User: The target is a DUF1508 domain-containing protein: MSAFIISKRINDEYKFEFTSRRGKVIFTSNNFELKFECEDEIEFLKATVGDAVFLKFKSSRGKFFFRLIIHDKEMAISRKYTTQLLLQKGIDEIIKYASKSEILDFSNNDFTFFDDLEQEQ

The starting antibody Fv, numbered sequentially along each chain, is: VH: EVQLVQSGAEVKKPGESLKISCKGSGYTFTGPPIGWVRQMPGKGLEWMGDIGPVSLKPYYSEKFKVQVTISADKSISTAYLQWSSLKASDTAMYYCARASQSQGPAYAYWGQGTLVTVSS VL: DIVMTQTPLSLSVTPGQPASISCRSSQSLDQYGAIGVVHWYLQKPGQSPQLLIYEVSNRYEGVPDRFSGSGSGTDFTLKISRVEAEDVGVYYCMQTLQRPFTFGQGTKVEIK

Predicted structure:
Amino acid sequence: MSAFIISKRINDEYKFEFTSRRGKVIFTSNNFELKFECEDEIEFLKATVGDAVFLKFKSSRGKFFFRLIIHDKEMAISRKYTTQLLLQKGIDEIIKYASKSEILDFSNNDFTFFDDLEQEQ
Amino acid sequence: EVQLVQSGAEVKKPGESLKISCKGSGYTFTGPPIGWVRQMPGKGLEWMGDIGPVSLKPYYSEKFKVQVTISADKSISTAYLQWSSLKASDTAMYYCARASQSQGPAYAYWGQGTLVTVSS
Amino acid sequence: DIVMTQTPLSLSVTPGQPASISCRSSQSLDQYGAIGVVHWYLQKPGQSPQLLIYEVSNRYEGVPDRFSGSGSGTDFTLKISRVEAEDVGVYYCMQTLQRPFTFGQGTKVEIK
């Protein structure tokens, strides 16, 4: 199952990752100060993935990655792949599934709003 | 299958308006932007701009920014190229084209072209 | 804008002989490790352009293996190992590193 995963970093910033149907991270977003900014960015990405451009790069160590661009804004950077074929499979997963993927919020350990997960501890 | 079908050839006079169309069939309107490419008689290809089929936000090459309007109607899977006042120098073949996101931004699909002739 | 400059602009080839077309960009197309931003098209007489090579070196479906692409930085090359009569037309490179996308001027290939 492909999904967007929201998490909170040690510095209290939020990010999201998109995962493949096998649970592997495909790309990671920029950081967001506020959780709703992160959530809004996911919804924007889901609504506009049809306009996405995947700019491909080769690292100095010979690995391959992409930057996900929508309307000239960098939305995310992929994990490193060993081959361009594997990179392309990651791109294909985004194209096929991102717009209809669920959002899973794993940021509640650093939660600063009242939600049912903290109240259920 | 992906197909881009353009409206038919046009013969116009200077000062007239014109709107030509590029209709996608199959899956074209949820994919990469639809681009417009001009080819003046006997000349090479010129990229005019593109439009995202979801965002409906156009991008223009500076040369064409004030000369044409690029638009789309998602409900009928159609992109448009429009002039408010044609000039004789607008005489050209106009292609629409689209990438497949799986094969990068290269234009894998091309319309058949629309010949626009502007003469007194 | 990124200017793409093709050489030669015209090429007359004996059937069965190789052909090579160069495309040079006005700025590096591999900035920050970028790859796969140059594509090649053939426009046969009276036809729409058709994709030959995408992302520098990948043949599009149905393209014969006598066509190959290579290059990096500012220098990109399309090669035809054995030119055939059906290869006649105008060849264009195009960069997609950044908008506006830009084509080379075209290289007309003819049979002697």

Model: All structures and binding outcomes here are predictions, with no experiment behind them.

User: Is light Gln31 to Glu good or bad for binding?

Model: Neither; predicted binding is about the same. This CDR-L1 glutamine only grazes target Phe57, and glutamate makes no lasting contact, so there seems little to gain or lose. The starting sequence remains the working design.

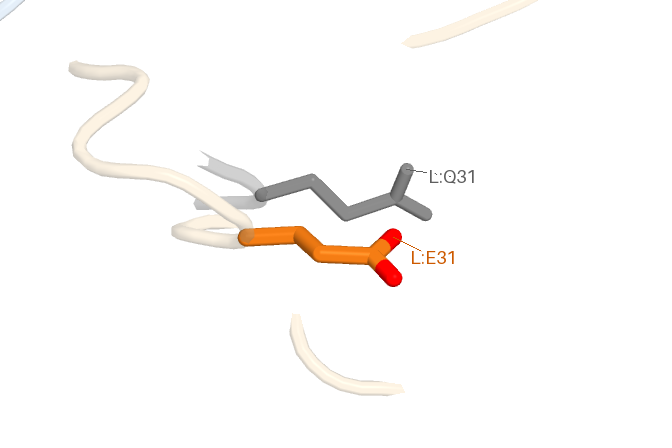
Light Gln31 to Glu, old side chain gray and new orange, with no target residue (blue in other close-ups) near enough to draw. Dashes in these pictures mark polar contacts in a single prediction; the text follows the consensus of the predictions, so the two can differ.

User: Give me a call on light Gly33 to Pro: keep, cut, or indifferent?

Model: Cut; predicted binding worsens sharply. In CDR-L1, Gly33 forms a backbone-to-backbone hydrogen bond with Lys58 on a target strand. The mutant cannot be placed reliably. Proline restricts the backbone and lacks an amide hydrogen, either of which could upset that pairing.

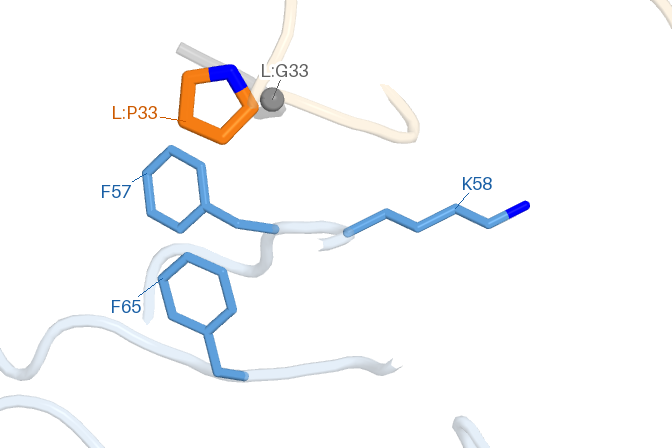
Light Gly33 to Pro, with target Phe57, Lys58 and Phe65.

User: Does light Gly33 to Asp improve affinity for the target?

Model: No, predicted affinity drops. There is no dependable pose to show whether the bond to target Lys58 survives. Aspartate keeps its amide hydrogen, so the loop may need glycine's flexibility or small size.

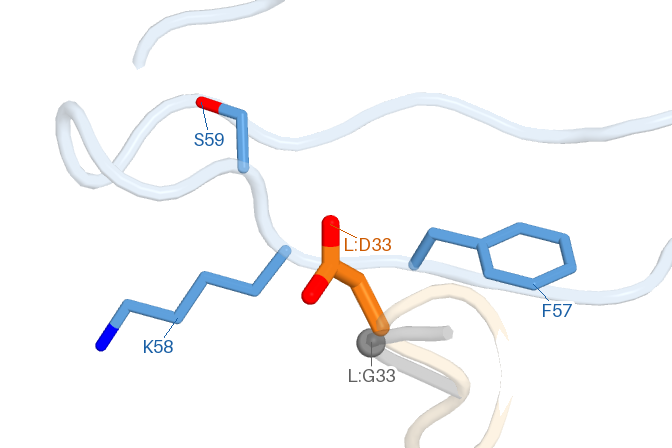
Light Gly33 to Asp, with target Phe57, Lys58 and Ser59.

User: If the working design acquires light Glu55 to Trp, which way does binding move?

Model: Far downward, the predictions say. This CDR-L2 glutamate lies against target Lys56 and forms a salt bridge with it. Tryptophan removes the charge and adds a bulky ring, which may be why the mutant finds no convincing pose.

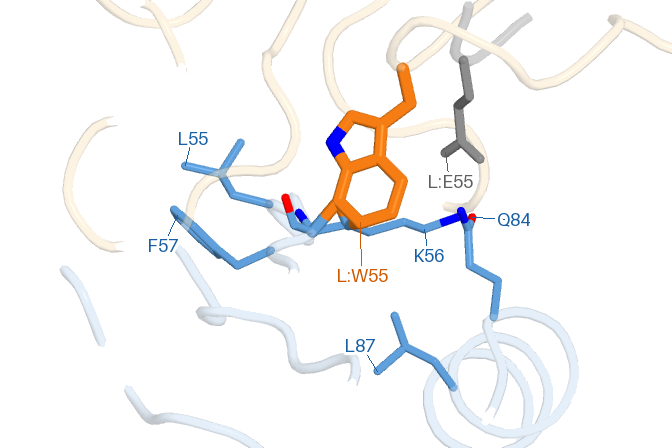
Light Glu55 to Trp, with target Leu55, Lys56, Phe57 and Gln84.

User: Describe the change in predicted affinity from light Ile35 to Asp together with light Glu55 to Ser.

Model: Predicted affinity falls steeply. Light Ile35, in CDR-L1, pairs its backbone with target Lys56 and rests against that lysine, Phe57 and Phe64. The mutant's placement is uncertain. Aspartate probably suits this aromatic patch poorly, and serine cannot replace the salt bridge, but the two effects cannot be separated.

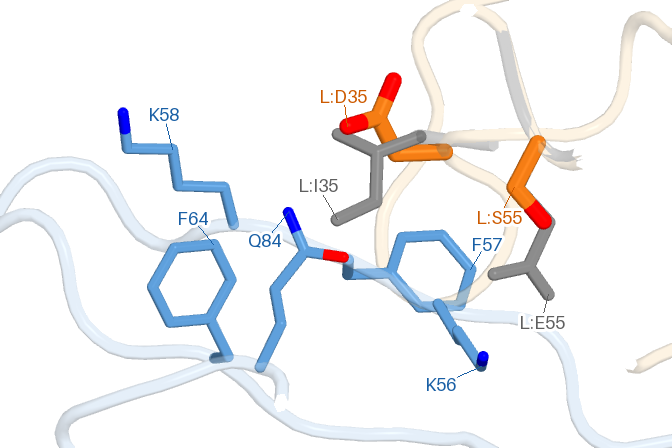
Light Ile35 to Asp and Glu55 to Ser, laid onto the earlier pose, with target Lys56, Phe57 and Phe64.

User: Would heavy Val54 to Ser with heavy Pro105 to Gln be a step backward?

Model: No, a predicted step forward, and both edits enter the working design. In CDR-H2, valine only skims the target helix around Asp51, whereas serine hydrogen-bonds to Asp51 and sits against target His71. In CDR-H3, proline has no stable contact, while glutamine reaches target Val53. Light Ile35 also picks up target Gln84. Either edit, or both, could account for the gain.

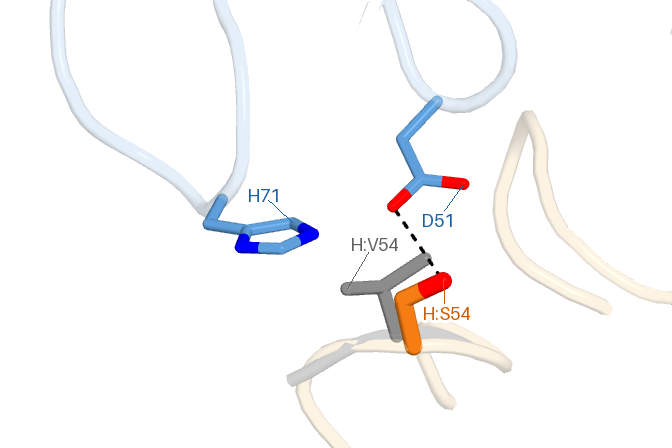
Heavy Val54 to Ser, the old binder laid onto the new pose, with target Asp51 and His71.

User: Good or bad for binding: heavy Gln101 to Tyr plus light Ala34 to Phe?

Model: Very bad, by prediction. Heavy Gln101, in CDR-H3, hydrogen-bonds to the backbone of target Val49, Gly50 and Ala52 and leans on Gly50 and Ile95. Light Ala34, in CDR-L1, fits against target Phe57. No trustworthy pose emerges for the mutant. Tyrosine cannot copy the amide's bonding pattern, and either ring may crowd its site, so neither edit can be singled out.

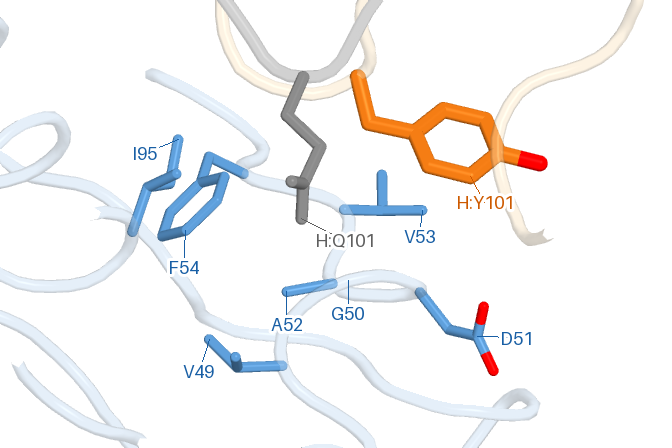
Heavy Gln101 to Tyr, with target Val49, Gly50, Ala52, Phe54 and Ile95.

User: Keep, cut, or indifferent on light Ile35 to Leu?

Model: Cut; modelled binding worsens. Leucine retains the backbone bond to target Lys56 and the packing against Lys56, Phe57 and Phe64, while trading Gln84 for Lys58. Heavy Ser102 even gains hydrogen bonds to target Lys56 and Gln88. These contacts do not explain the decline, though isoleucine's branching near the backbone may better support an extended, strand-like shape.

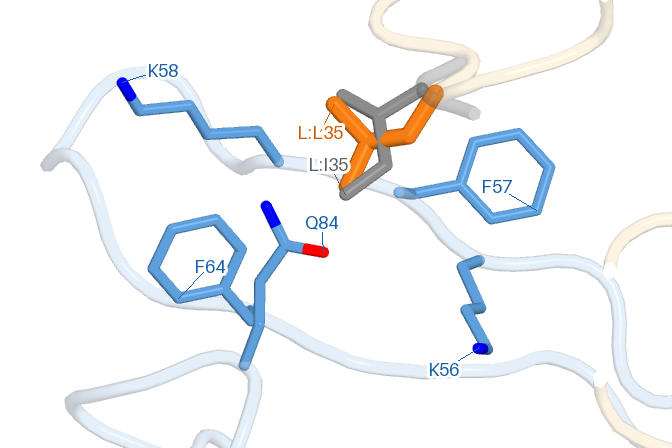
Light Ile35 to Leu, with target Lys56, Phe57, Lys58, Phe64 and Gln84.

User: Tell me whether heavy Ser54 to Ile improves affinity.

Model: No, predicted affinity is steady, so serine stays. Its side-chain bond to target Asp51 and its contact with His71 give way to a backbone bond to Asp51 and packing against Thr48, Gly50 and Asp51. The new interactions appear to offset those lost.

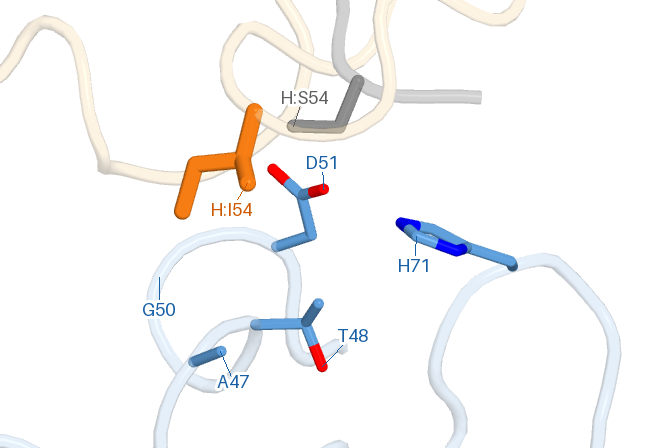
Heavy Ser54 to Ile, with target Thr48, Gly50, Asp51 and His71.

User: Suppose the working design takes heavy Ser102 to Gly. Where does binding go?

Model: Probably nowhere; the prediction is flat, and the edit is left out. This CDR-H3 serine only brushes Gln88, Asp92 and Ile95 on a target helix. Glycine bonds to Gln88 through its backbone, and light Arg99 gains a salt bridge with target Asp72. However, heavy Gln101 loses its bonds to target Val49 and Ala52, so the changes may cancel.

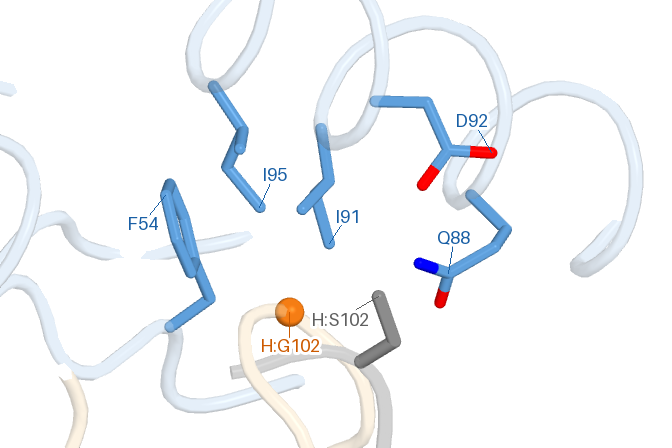
Heavy Ser102 to Gly, with target Gln88, Asp92 and Ile95.

User: How does predicted affinity change with light Phe101 to Tyr?

Model: Predicted affinity rises, and the edit joins the working design. Neither ring at this CDR-L3 position holds a contact with the target. Elsewhere, heavy Ser54 and Ser55 gain backbone hydrogen bonds to target Asp51, and light Leu97 settles against target Leu55, while light Ile35 leaves target Gln84. The added hydroxyl presumably acts indirectly, though the contacts do not show how.

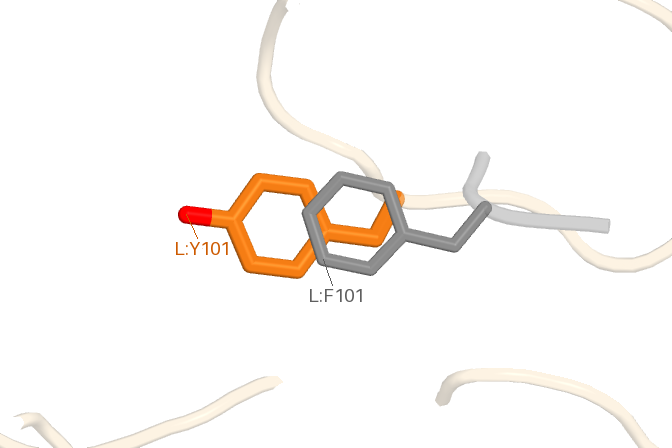
Light Phe101 to Tyr, with no target residue near enough to draw.

User: Is heavy Gly52 to Asn with light Tyr32 to Arg a step backward?

Model: Yes, predicted binding worsens. In CDR-H2, glycine scarcely meets target Asp51, while asparagine hydrogen-bonds to target Asp72. Light residue 32 only grazes target Phe57 in either form. The pose shifts: heavy Thr30 and Gly31 now bond to Asp51, and heavy Ser54 to target His71. Meanwhile Asp51 loses its bonds to the backbones of heavy Ser54 and Ser55 and to the Ser55 side chain. That looks like a poor exchange, though neither edit is tested alone.

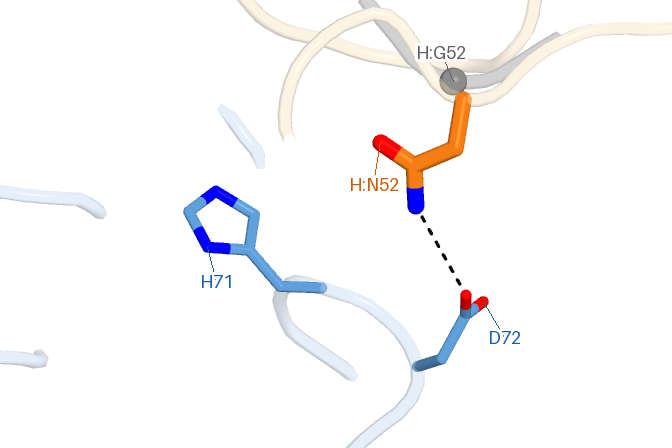
Heavy Gly52 to Asn, the old binder laid onto the new pose, with target His71 and Asp72.

User: Is heavy Pro58 to Gln plus heavy Gln105 to Ile good or bad for binding?

Model: Bad, with a large predicted loss. At heavy position 58 in CDR-H2, a faint contact with target His71 disappears. Isoleucine at heavy 105 meets target Val53, as glutamine does. The clearer change is elsewhere: target Asp51 again loses its bonds to heavy Ser55 and the heavy Ser54 backbone. Removing proline might loosen CDR-H2, but the isoleucine could also contribute.

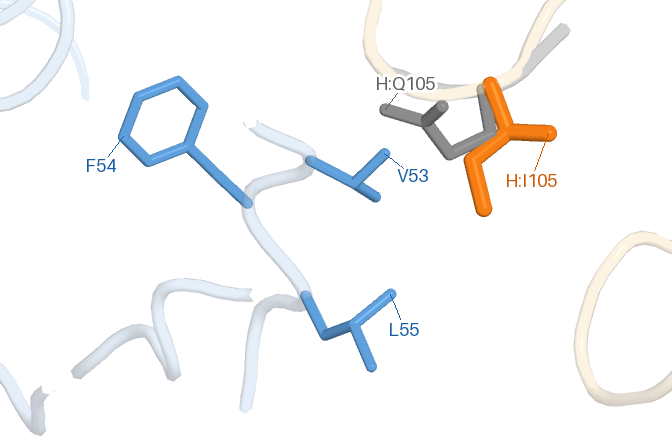
Heavy Gln105 to Ile, with target Val53, Phe54 and Leu55.

User: What is the call on light Gly33 to Glu: keep, cut, or indifferent?

Model: Cut; computed binding weakens. Glutamate preserves the backbone bond to target Lys58 and adds packing against Lys58 and Ser59, so the contacts offer no explanation. Since proline and aspartate also fare worse, this position may favor a backbone shape that glycine adopts most easily.

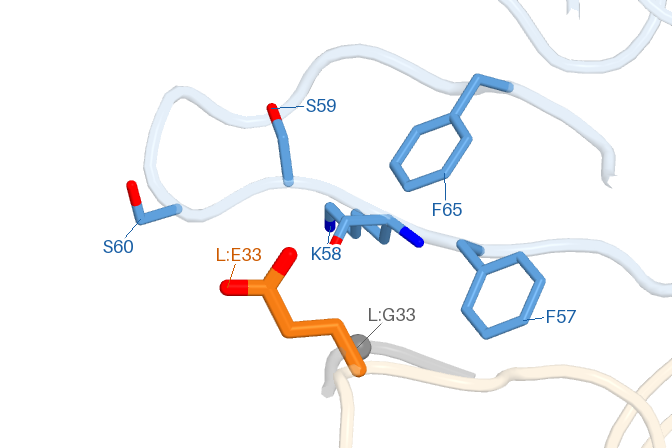
Light Gly33 to Glu, with target Phe57, Lys58 and Ser59.

User: Does heavy Pro32 to Leu with heavy Ser54 to Val improve affinity?

Model: No, predicted affinity drops a long way. In CDR-H1, proline lightly touches target Gly50, and leucine merely skims Gly50 and Ala52. Valine gives up serine's side-chain and backbone bonds to target Asp51. Light Leu97 also leaves target Leu55, while light Ile35 regains target Gln84. The weaker hold on Asp51 is a plausible cause, since the tolerated isoleucine at heavy 54 still bonds there, but leucine's share is unknown.

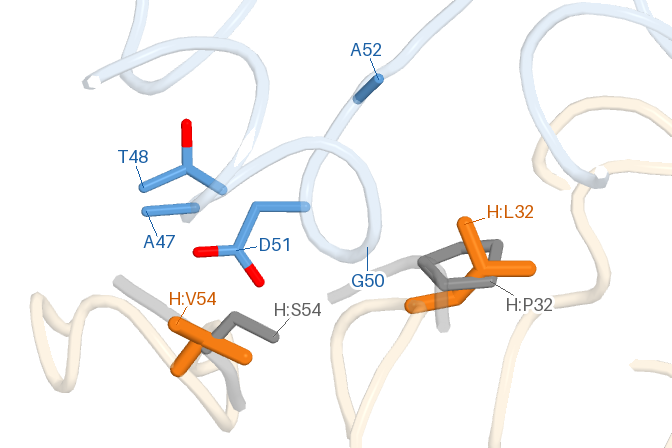
Heavy Ser54 to Val and Pro32 to Leu, with target Thr48, Gly50, Asp51 and Ala52.

User: If the working design acquires heavy Pro32 to Gly, which direction does binding move?

Model: Upward, by prediction, and the edit is kept. Proline's glancing contact with target Gly50 becomes a backbone-to-backbone hydrogen bond, probably helped by glycine's flexibility and free amide hydrogen. Heavy Pro53 now rests against target Gly50 and Asp51, and the heavy Ser54 side chain switches its bond from Asp51 to the Gly50 backbone.

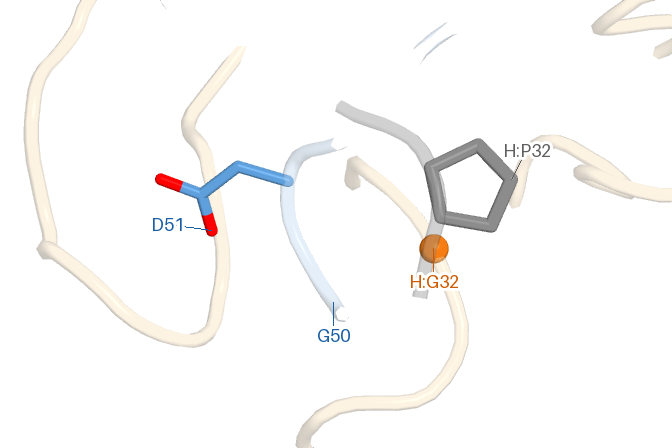
Heavy Pro32 to Gly, with target Gly50 and Asp51.

User: Which design is best overall?

Model: The one carrying heavy Pro32 to Gly, Val54 to Ser and Pro105 to Gln, plus light Phe101 to Tyr. Its predicted binding is far better than the start's, and its interface is modelled with confidence.

Its sequence is: VH: EVQLVQSGAEVKKPGESLKISCKGSGYTFTGGPIGWVRQMPGKGLEWMGDIGPSSLKPYYSEKFKVQVTISADKSISTAYLQWSSLKASDTAMYYCARASQSQGQAYAYWGQGTLVTVSS VL: DIVMTQTPLSLSVTPGQPASISCRSSQSLDQYGAIGVVHWYLQKPGQSPQLLIYEVSNRYEGVPDRFSGSGSGTDFTLKISRVEAEDVGVYYCMQTLQRPYTFGQGTKVEIK

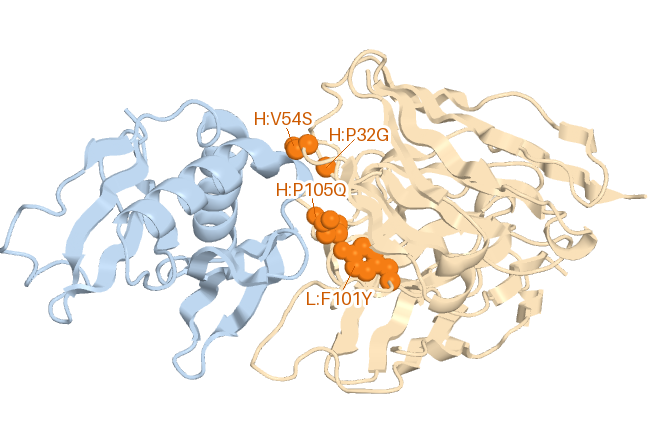
The final complex, target pale blue and binder pale orange, with side chains that differ from the start as orange spheres.

User: What does this target want from a binder?

Model: The predictions favor hydrogen bonds to the target's backbone along two stretches. Around target Val49 to Ala52, they favor glycine at heavy 32 and glutamine's amide at heavy 101, with heavy Ser54 and Ser55 holding target Asp51 and Ser55 also reaching target His71. Isoleucine is tolerated at heavy 54, as is glycine at heavy 102, at least in an intermediate design. Heavy Gln105 covers target Val53.

Along the target strand from Lys56 to Lys58, they favor glycine at light 33 and isoleucine at light 35 for backbone pairing, a small light Ala34 against target Phe57, and an acidic light Glu55 opposite Lys56. Tyrosine at light 101 helps without direct contact.

They disfavor replacing light Gly33, even when contacts are added, and swapping light Ile35, even for leucine. Mutants that remove the salt bridge to target Lys56 also fare poorly. On the less certain evidence of paired edits, so do those that put aromatic rings at heavy 101 and light 34, or that break the CDR-H2 backbone bonds to target Asp51.